# Side-chain swaps in a minibinder against a Parcubacteria glycosyl transferase

The target was a family 1 glycosyl transferase from the Parcubacteria group.

Target sequence: MTIGIDIRVLTRGTRTGVEEYTINLLSRLLRLNQNINFKLFFNAFNKTKINYDWAGLHNVKLREFRIPNRFLFISARYFNFPKIDRLLGGADIFFNPHFFSAPISKKAKKVMTFHDLSFKLHPELFSWRKRAWQRFLMNAKKEARSSDKIIAVSESTKQDLVDLYKIDPEKIKVIYSGVGEEFIKMSDFECRMSNIAQKYHLPKRYILYFGTIEPRKNIFGLIKAFELLKEKNKDFKNVSLVIGGGRGWLFKEIFEAAEKSKYAKQIIFTGFVSPEDKVYLYNLAELFVYPSFFEGFGFPPLEAMACGVPTITSNTSSLPEIAGEAAIMIDPYDIEELAWAMEKILSDSSLSKEMSKRSLERAKIFSWDKCAKETLDFLTS

Starting binder sequence: NRLERLFRRFRKRFRRRFKRRYRSFFDRNSGDGRGFRRFFRLQPLYTKILRRFRRLYYRLFLRR

A model of the two together, with the target as the first chain:
């Protein structure tokens, strides 16, 4: 049996949620059955090297192409050409971990993962470049309808596929993503032995957000809620807000809100945080807040919970499914509710301890090994 | 349209009533933690109701 896999999402070298999903899934999936031959479709016009150990496995063949991306996406979108399974020299199943346009011959079963339909539900949260890309180079509805099987990363994503694209729910399976095994609760001694607080200039007490700086994440609302918390209760005079992560798009208003704040000296942007350092940022935080307007899955809240950090998330999209009974869920449009939740956790150590315990237990449900096994079983069934 | 505005008003009022109710579990139960355990038990139900409102909104007002 031969499975073709589209790994074009990995060509940019960035580490977004789709890349995280693909890397973590493939590192396990490709090792589950030595009798399955995998062919990886990689396309980069400029010479780009892949430095993943799973690309060298004996049952894995990396097929590198140098087709200009604009030509490939336009031809795939509008002319249903080239047939990617044929470019690979044939496949019984073709798996795409993202809904890039992928023409597939009738000889192969087409399986596709959908992460979210946020571009359809909330177009106002995207830059004009992102909207143009969605309109002219992607066709998520066509890809969903032409797929033989669909993986949804959450029940929220499954329901959106059914409601918005009228996809038969029988061809959709919900398979939750995992959490990196490096995200664990650390002792105070381990955190104090690290130099992470000095490296990132972390304050002694802080509320943490971690993720790309973009409108969908509602960092503007987070800043406003932090200001309200500080105005309302002087007991939190020494509590800061740490915003971890790199710049995305439409981020200028977010930085301006922080600069204009009365509490600007206590709103800290770390910039890029290396993967090995993230676990310390989570463990050093008093509280994690993730007030996104919409998510397909939500890796940062899950990472925080795996570290035992009391967590506030939005009550929208997939976030309730991730959090279960472990987090306080708020309306991301309600600044007062967000500030209220922050205050309750910061002011009540028994609540904080209970949420930490619940978070650790909840995070155990999510495993990349389980995700990979369920994915391979679904591909081959 | 006018029906969409009425639907949004009903949804907003419903959310406000639920927020008042579930937040009161924290206010009444300071110190021993039983209120926030009740809150965490009931929060999924509230979230399911909000999801049903969102689905109904899609069916009534988002067409292609």
């Amino acid at each position: 049996m031969t499975i073709g896999i589209d790994i074009r999402v990995l060509t940019r070298g960035t580490r977004t949620g789709v890349e995280e999903y693909t890397i973590n899934l493939l590192s396990r999936l490709l090792r589950l059955n030595q009798n399955i031959n995998f062919k990886l479709f990689f396309n980069a016009f400029n010479k780009t090297k892949i430095n993943y150990d799973w690309a060298g496995l004996h049952n894995v063949k990396l097929r590198e192409f140098r087709i200009p991306n604009r030509f490939l996406f336009i031809s795939a979108r509008y002319f249903n050409f080239p047939k990617i399974d044929r470019l690979l020299g044939g496949a019984d199943i073709f798996f795409n971990p993202h809904f890039f346009s992928a023409p597939i011959s009738k000889k192969a079963k087409k399986v596709m993962t959908f992460h979210d339909l946020s571009f359809k539900l909330h177009p106002e949260l995207f830059s004009w470049r992102k909207r143009a890309w969605q309109r002219f180079l992607m066709n998520a509805k066509k890809e969903a309808r032409s797929s033989d099987k669909i993986i949804a990363v959450s029940e929220s994503t499954k329901q959106d596929l059914v409601d918005l694209y009228k996809i038969d729910p029988e061809k959709i399976k919900v398979i939750y993503s995992g959490v990196g095994e490096e995200f664990i609760k650390m002792s105070d001694f381990e955190c104090r032995m690290s130099n992470i607080a000095q490296k990132y200039h972390l304050p002694k007490r802080y509320i943490l957000y971690f993720g790309t700086i973009e409108p969908r994440k509602n960092i503007f609302g987070l800043i406003k809620a932090f200001e309200l918390l500080k105005e309302k209760n002087k007991d939190f005079k020494n509590v800061s807000l740490v915003i971890g992560g790199g710049r995305g798009w439409l981020f200028k208003e977010i930085f301006e809100a922080a600069e204009k704040s009365k509490y600007a000296k206590q709103i800290i942007f770390t910039g890029f945080v290396s993967p090995e350092d993230k676990v310390y940022l989570y463990n050093l935080a008093e509280l994690f807040v993730y007030p996104s307007f919409f998510e397909g899955f939500g890796f940062p809240p899950l990472e925080a919970m795996a570290c035992g950090v009391p967590t506030i998330t939005s009550n929208t999209s997939s976030l309730p499914e991730i959090a279960g009974e472990a987090a306080i869920m708020i309306d991301p449009y309600d600044i007062e509710e967000l500030a209220w939740a922050m205050e309750k956790i910061l002011s009540d150590s028994s609540l904080s301890k209970e949420m930490s315990k619940r978070s650790l237990e909840r995070a155990k449900i999510f495993s990349w090994d389980k995700c990979a096994k369920e994915t391979l079983d679904f591909l081959t069934s | 349209n006018r029906l969409e505005r009425l639907f949004r008003r009903f949804r907003k009022r419903f959310r406000r009533r639920f927020k008042r109710r579930y937040r009161s579990f924290f206010d009444r139960n300071s110190g021993d933690g039983r209120g926030f355990r009740r809150f965490f038990r009931l929060q999924p139900l509230y979230t399911k109701i909000l999801r049903r409102f969102r689905r109904l909104y899609y069916r009534l007002f988002l067409r292609r």

All structures and effects on binding were predicted by a computer model, and none was measured.

## Contacts along the two helices

Step 1 made the swaps Y58R and R59M in the binder's second helix, where Y58 had rested on target L121 and R59 had only grazed target D163. The variant ranked about level with the starting design, which remained the current lead. R58 formed salt bridges with target D160 and D163, while M59 found no lasting partner. The new charge pairs may simply have offset the lost packing.

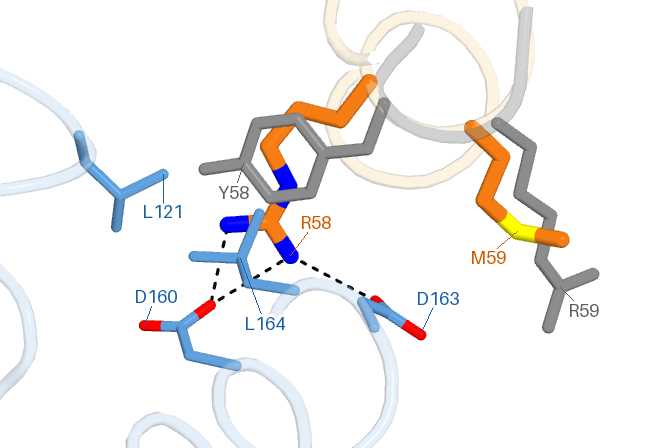
Y58R and R59M near target L121, D160, D163 and L164, with old side chains in gray, new ones in orange and target residues in blue. Each close-up shows one of several predicted models, with close polar atoms joined by dashes; a bond that most other predictions lack is treated as absent in the text.

Step 2 combined F26V and R55K. In the first helix, F26 had packed against target W340 and L351; in the second, R55 had lain along target Q159 and paired with target D163. The pair was predicted to destabilize the complex severely and was dropped. No reliable binding pose emerged, so new contacts could not be read. Valine is probably too short to fill the phenylalanine's place, though the lysine may have contributed.

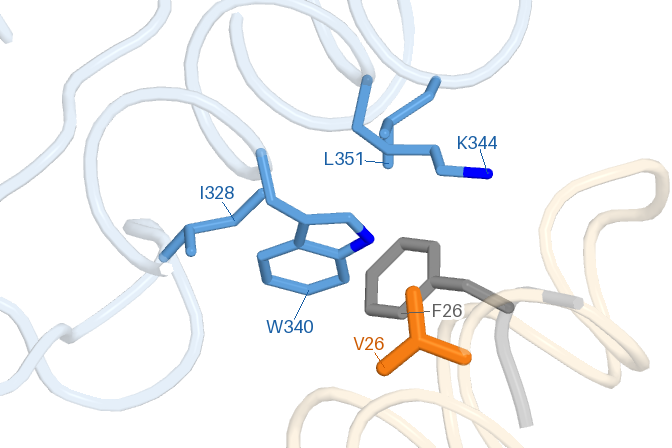
F26V beside target I328, W340, K344 and L351.

Step 3 introduced K19E, F40Y, Q43M and R55K. K19 had formed salt bridges with target D331 and D334, and F40 had sat among target E325, A327, I328, L351, M355 and R358. Q43 had hydrogen-bonded to the backbone of target A327 and M329, and R55 still met target Q159 and D163. This variant ranked far worse and was discarded. The model could not place it with confidence. Plausible causes were a glutamate facing acidic residues and a methionine unable to replace the amide's hydrogen bonds, but no swap was isolated.

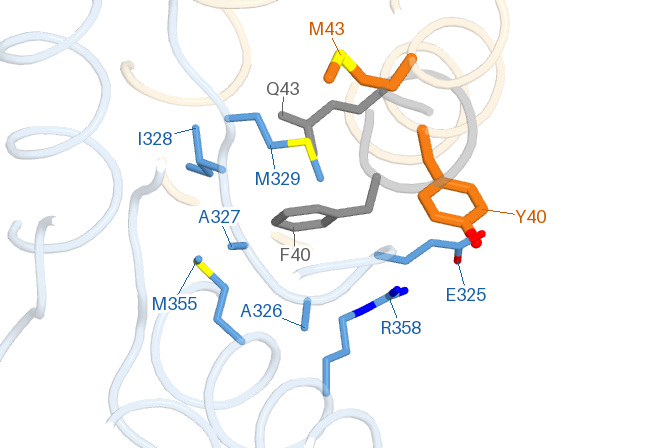
F40Y and Q43M, laid onto the earlier design's pose, near target E325, A327, I328, M329, M355 and R358.

Step 4 tried R23W, F40H and T47Y. R23 had leaned on target W340, F40 on the patch around target I328 and M355, and T47 on target P320. Predicted affinity was much lower, leaving the starting design in the lead. With no trustworthy pose, the cause stayed uncertain. Histidine may have been too polar for the patch, or tyrosine too large for the threonine's place.

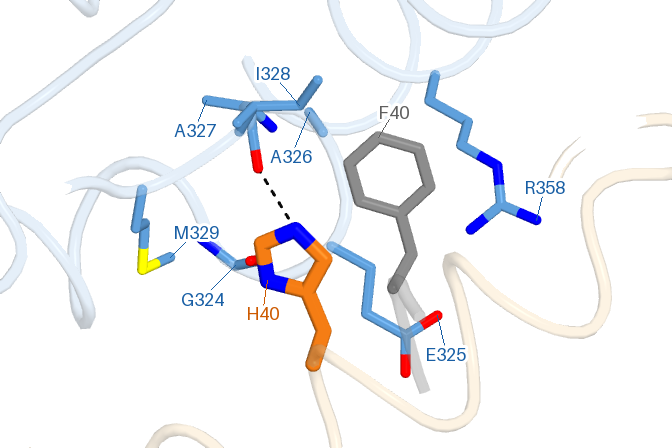
F40H near target E325, A327, I328, M329 and R358.

## The target's S317 loop and W340 helix

Step 5 paired N1S, at a binder terminus with no steady target contact, with R51Q, whose arginine had hydrogen-bonded to the backbone of target S317. The design ranked better and became the current lead. Q51 kept that bond, and S1 stayed clear of the target. Elsewhere, binder R15 gained salt bridges to target D334 and E337, while binder D27 lost its bridge to target K344. A neutral amide was apparently enough for this backbone partner, although the contacts did not show which swap helped.

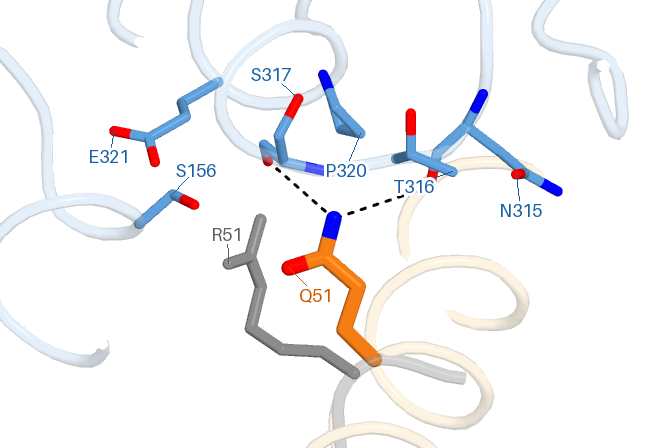
R51Q beside target S156, N315, T316, S317 and P320.

Step 6 brought in L3R, Y22K, R23F and P44A. In the current lead, Y22 and R23 had both touched target W340, with Y22 hydrogen-bonded to target E337 and R23 paired with target E336. L3 had no steady contact, and P44 had skimmed target G324 and E325. Together the swaps were predicted to stabilize the complex, and all were carried forward.

K22 formed a salt bridge with target E337 and a hydrogen bond to the backbone of target M329, while still touching W340. F23 packed on target E337 and W340, and binder D27 regained target K344. Moving the charge to position 22 and the ring to 23 seemed to suit an exposed tryptophan flanked by acids. R3 and A44 made little or no contact, but alanine in place of proline may have steadied the second helix.

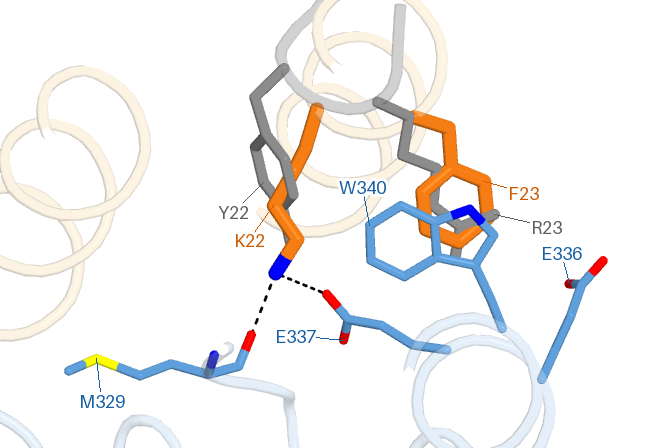
Y22K and R23F around target M329, E336, E337 and W340.

## The target's L351 helix and the acidic flanks

Step 7 made F36K, F40W and Y58H. F36 had covered target S350, L351 and E354, F40 had met target E325, L351, M355 and R358, and Y58 had touched target L121. The result ranked worse and was not kept. K36 gained polar bonds to target S350 and E354, W40 hydrogen-bonded to E354, and H58 stayed on L121. However, neither K36 nor W40 packed on target L351, so the added polar contacts may not have repaid the loss of nonpolar cover.

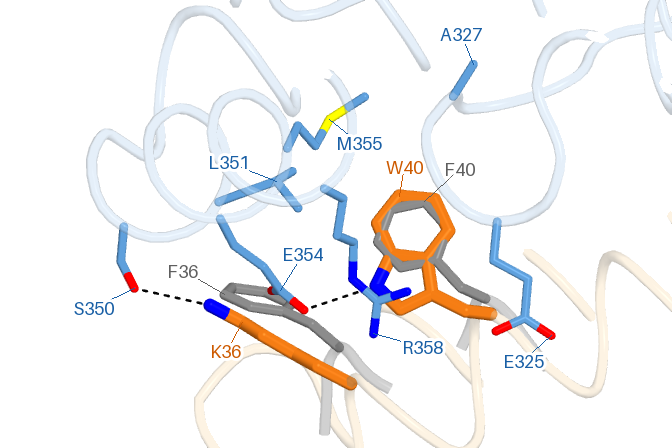
F36K and F40W near target E325, S350, L351, E354, M355 and R358.

Step 8 consisted of R15K, R37A and L62I. R15 had paired with target D331, R37 had stood close to the like-charged target R358, and L62 had just reached target L164. Predicted affinity was higher, making this the current lead. K15 preserved the salt bridge, A37 removed the clash of charges, and I62 packed on target L164. Less repulsion and a closer nonpolar fit were both reasonable explanations, and this step could not separate them.

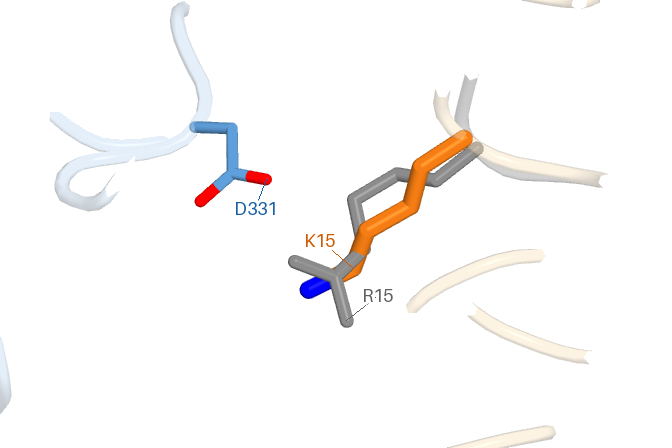
R15K beside target D331.

Step 9 tested F36L, R41K and R55N. F36 had lain on target S350, L351 and E354, R41 had brushed target E325, and R55 had packed on target Q159. The ranking hardly moved, so the lead was unchanged. L36 kept target L351 and E354, K41 formed a salt bridge with target E325, and N55 still met target Q159. Binder Q51 lost its backbone hydrogen bond, and binder F39 left target W340, so gains and losses may have cancelled.

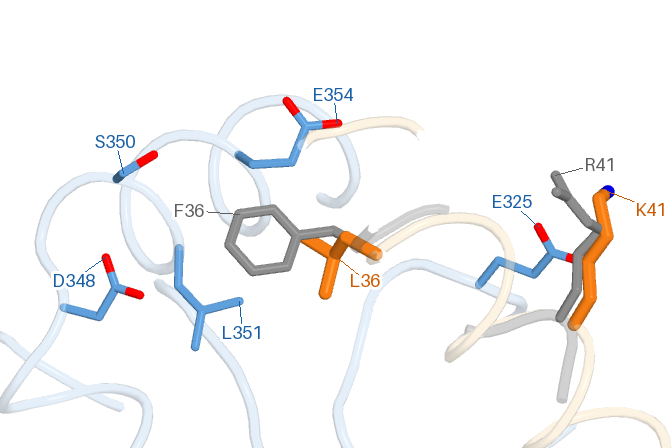
F36L and R41K near target E325, S350, L351 and E354.

## The middle of the interface

Step 10 made F39T and Q51Y. F39 had packed on target W340, and Q51 had held the backbone of target S317. These swaps were predicted to destabilize the complex and were set aside. T39 had no steady contact, and Y51 made only glancing contact with target E155, S156 and Q159. Each swap gave up a specific interaction with little in return, so either could have been responsible.

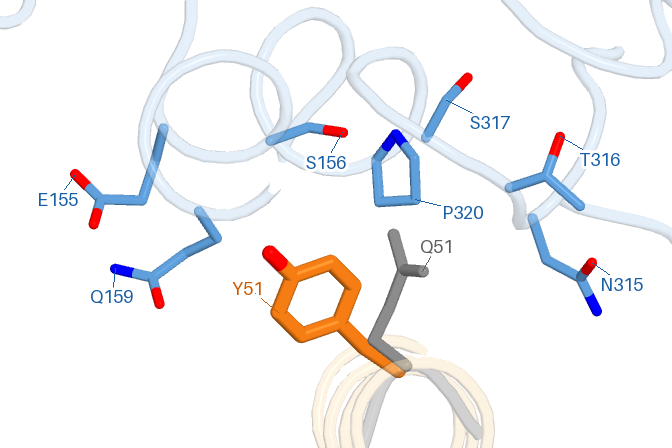
Q51Y near target E155, S156, Q159 and the N315–S317 loop.

Step 11 combined K22P, F36L and Y58W. K22 had engaged target M329, E337 and W340, F36 the surface around target L351, and Y58 target L121. The variant ranked far below the current lead and was dropped. P22 lost the lysine's contacts, and neighboring binder K19 lost its salt bridge to target E336. L36 retained target L351, and W58 reached target H122 as well as L121. Proline was the likeliest cause, since it both removed a well-connected side chain and tends to break a helix.

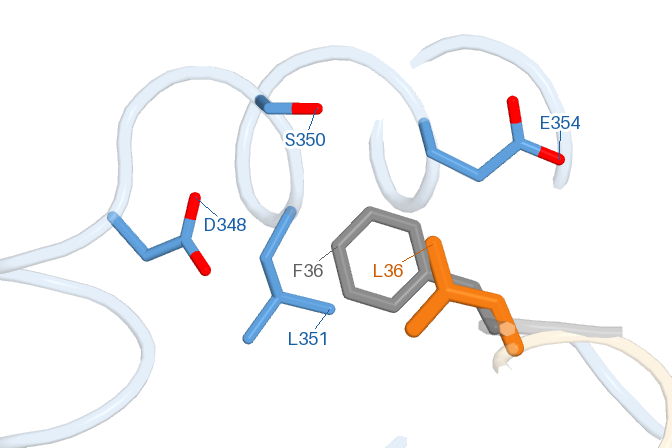
F36L beside target D348, S350, L351 and E354.

Step 12 introduced F26Y, Y58K and R64Q. F26 had packed on target W340, K344 and L351, Y58 on target L121, and the terminal R64 had sat near the like-charged target K120. Predicted affinity was essentially unchanged, and the lead stood. Y26 kept the ring's packing and added a hydrogen bond to target D348. K58 touched target L121 and paired with D160, while Q64 met target K120, L164 and K166. These extra contacts did not explain the flat result.

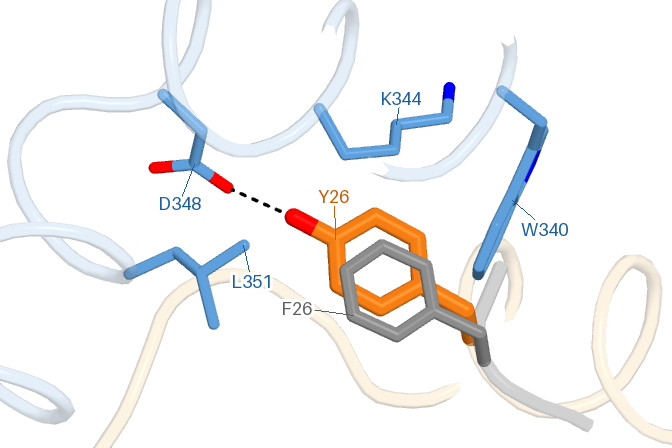
F26Y among target W340, K344, D348 and L351.

Step 13 tried F23Y, F26L and A44V. F23 had rested on target E337 and W340, F26 had spanned target W340, K344 and L351, and A44 had grazed target E325. The design ranked worse and was not adopted. Y23 kept its partners and V44 packed on target E325, but L26 no longer reached target L351. Since valine at 26 had also fared badly and tyrosine was tolerated, the position appeared to need an aromatic ring, though each case included other swaps.

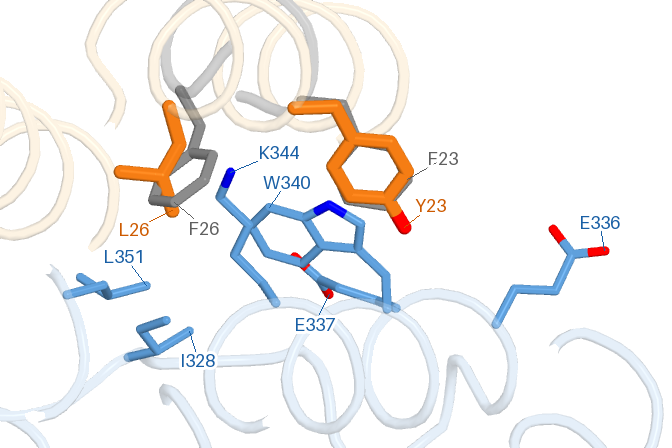
F23Y and F26L near target I328, E337, W340, K344 and L351.

## The ends of the interface

Step 14 paired F36L with Y58K, replacing the ring on target S350, L351 and E354 and the ring on target L121. No clear change in the complex's stability was predicted, and the lead was retained. L36 held target L351 and E354, and K58 again combined contact with target L121 and a salt bridge to D160. Neither position seemed to require an aromatic side chain.

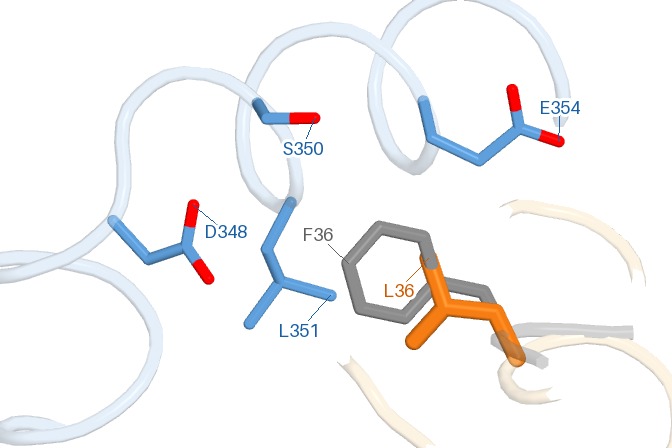
F36L near target S350, L351 and E354.

Step 15 made R11F, F14L and F36L. R11 and F14, in the first helix, had no steady target contacts, while F36 still covered the area around target L351. This design ranked better and took over as the current lead. F11 and L14 remained off the interface, L36 packed on target L351 and E354, and binder I62 gained target L121. The contacts offered no clear explanation. F36L had brought no gain in steps 9 and 14, so the other swaps may have acted through the binder's own fold.

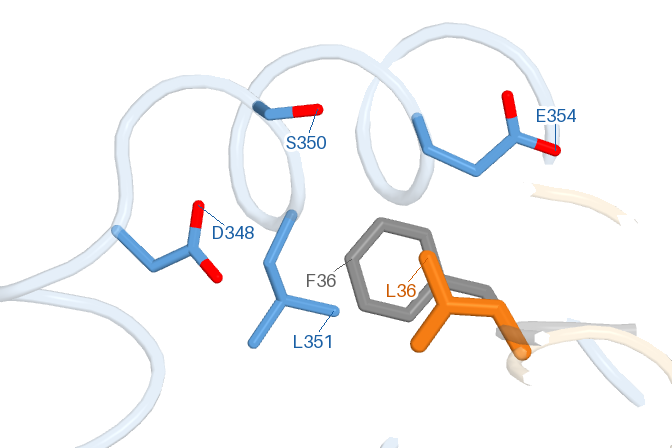
F36L against target D348, S350, L351 and E354.

Step 16 combined K19H, I62Y and R63S. K19 had formed salt bridges with target D334 and E336, I62 had packed on target L121 and L164, and R63 had been near the like-charged target K166. Predicted affinity was lower, and the swaps were rejected. H19 hydrogen-bonded to target E337 but made no salt bridge, Y62 kept target L121 but left L164, and S63 had only faint contact. The lost charge pairs and packing probably outweighed any relief from repulsion.

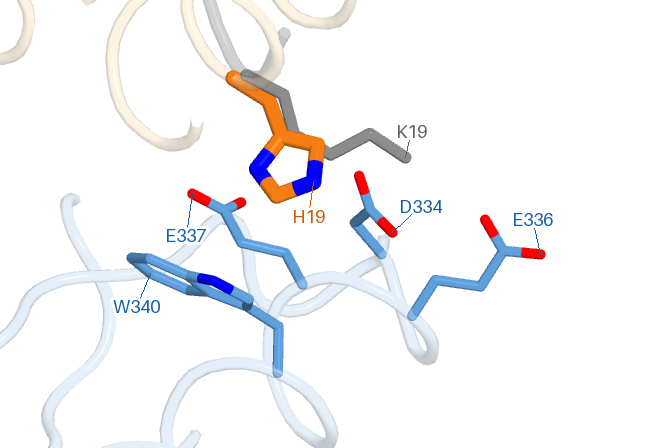
K19H beside target D334, E336, E337 and W340.

## The resulting design

The best design overall came from step 15 and carried the swaps of steps 5, 6, 8 and 15. It ranked far better than the starting binder, with a confidently predicted interface.

Final binder sequence: SRRERLFRRFFKRLKRRFKRRKFSFFDRNSGDGRGLARFFRLQALYTKILQRFRRLYYRLFIRR

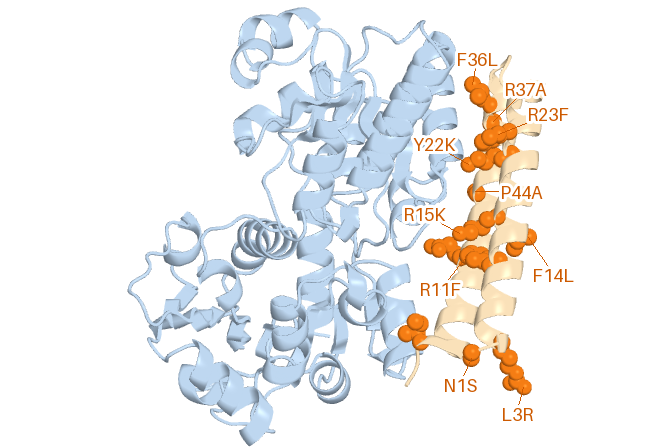
The whole final complex, with the target in pale blue, the binder in pale orange and side chains that differ from the start as orange spheres.

## What this target wants from a binder

Every step changed several residues, so these preferences are inferences. The predictions favored positive side chains at binder positions 15, 19 and 22, facing target D331, D334, E336 and E337. They favored aromatic rings at 23, 26 and 39 around target W340, with the ring at 26 also reaching target L351. Position 36 accepted leucine or phenylalanine, whereas every variant that replaced F40 ranked worse.

Along the rest of the second helix, the favored design used glutamines at 43 and 51 to hydrogen-bond to the target's backbone, and threonine at 47 against target P320. It placed arginines at 55 and 59 near target D163, and isoleucine at 62 on target L121 and L164. Position 58 tolerated tyrosine, arginine or lysine.

The predictions argued against losing the positive charge at 19, shrinking the rings at 26 or 39, putting lysine at 36, placing proline within a helix, or leaving an arginine at 37 beside target R358. Added polar contacts often brought no predicted gain, particularly when they came at the cost of nonpolar packing.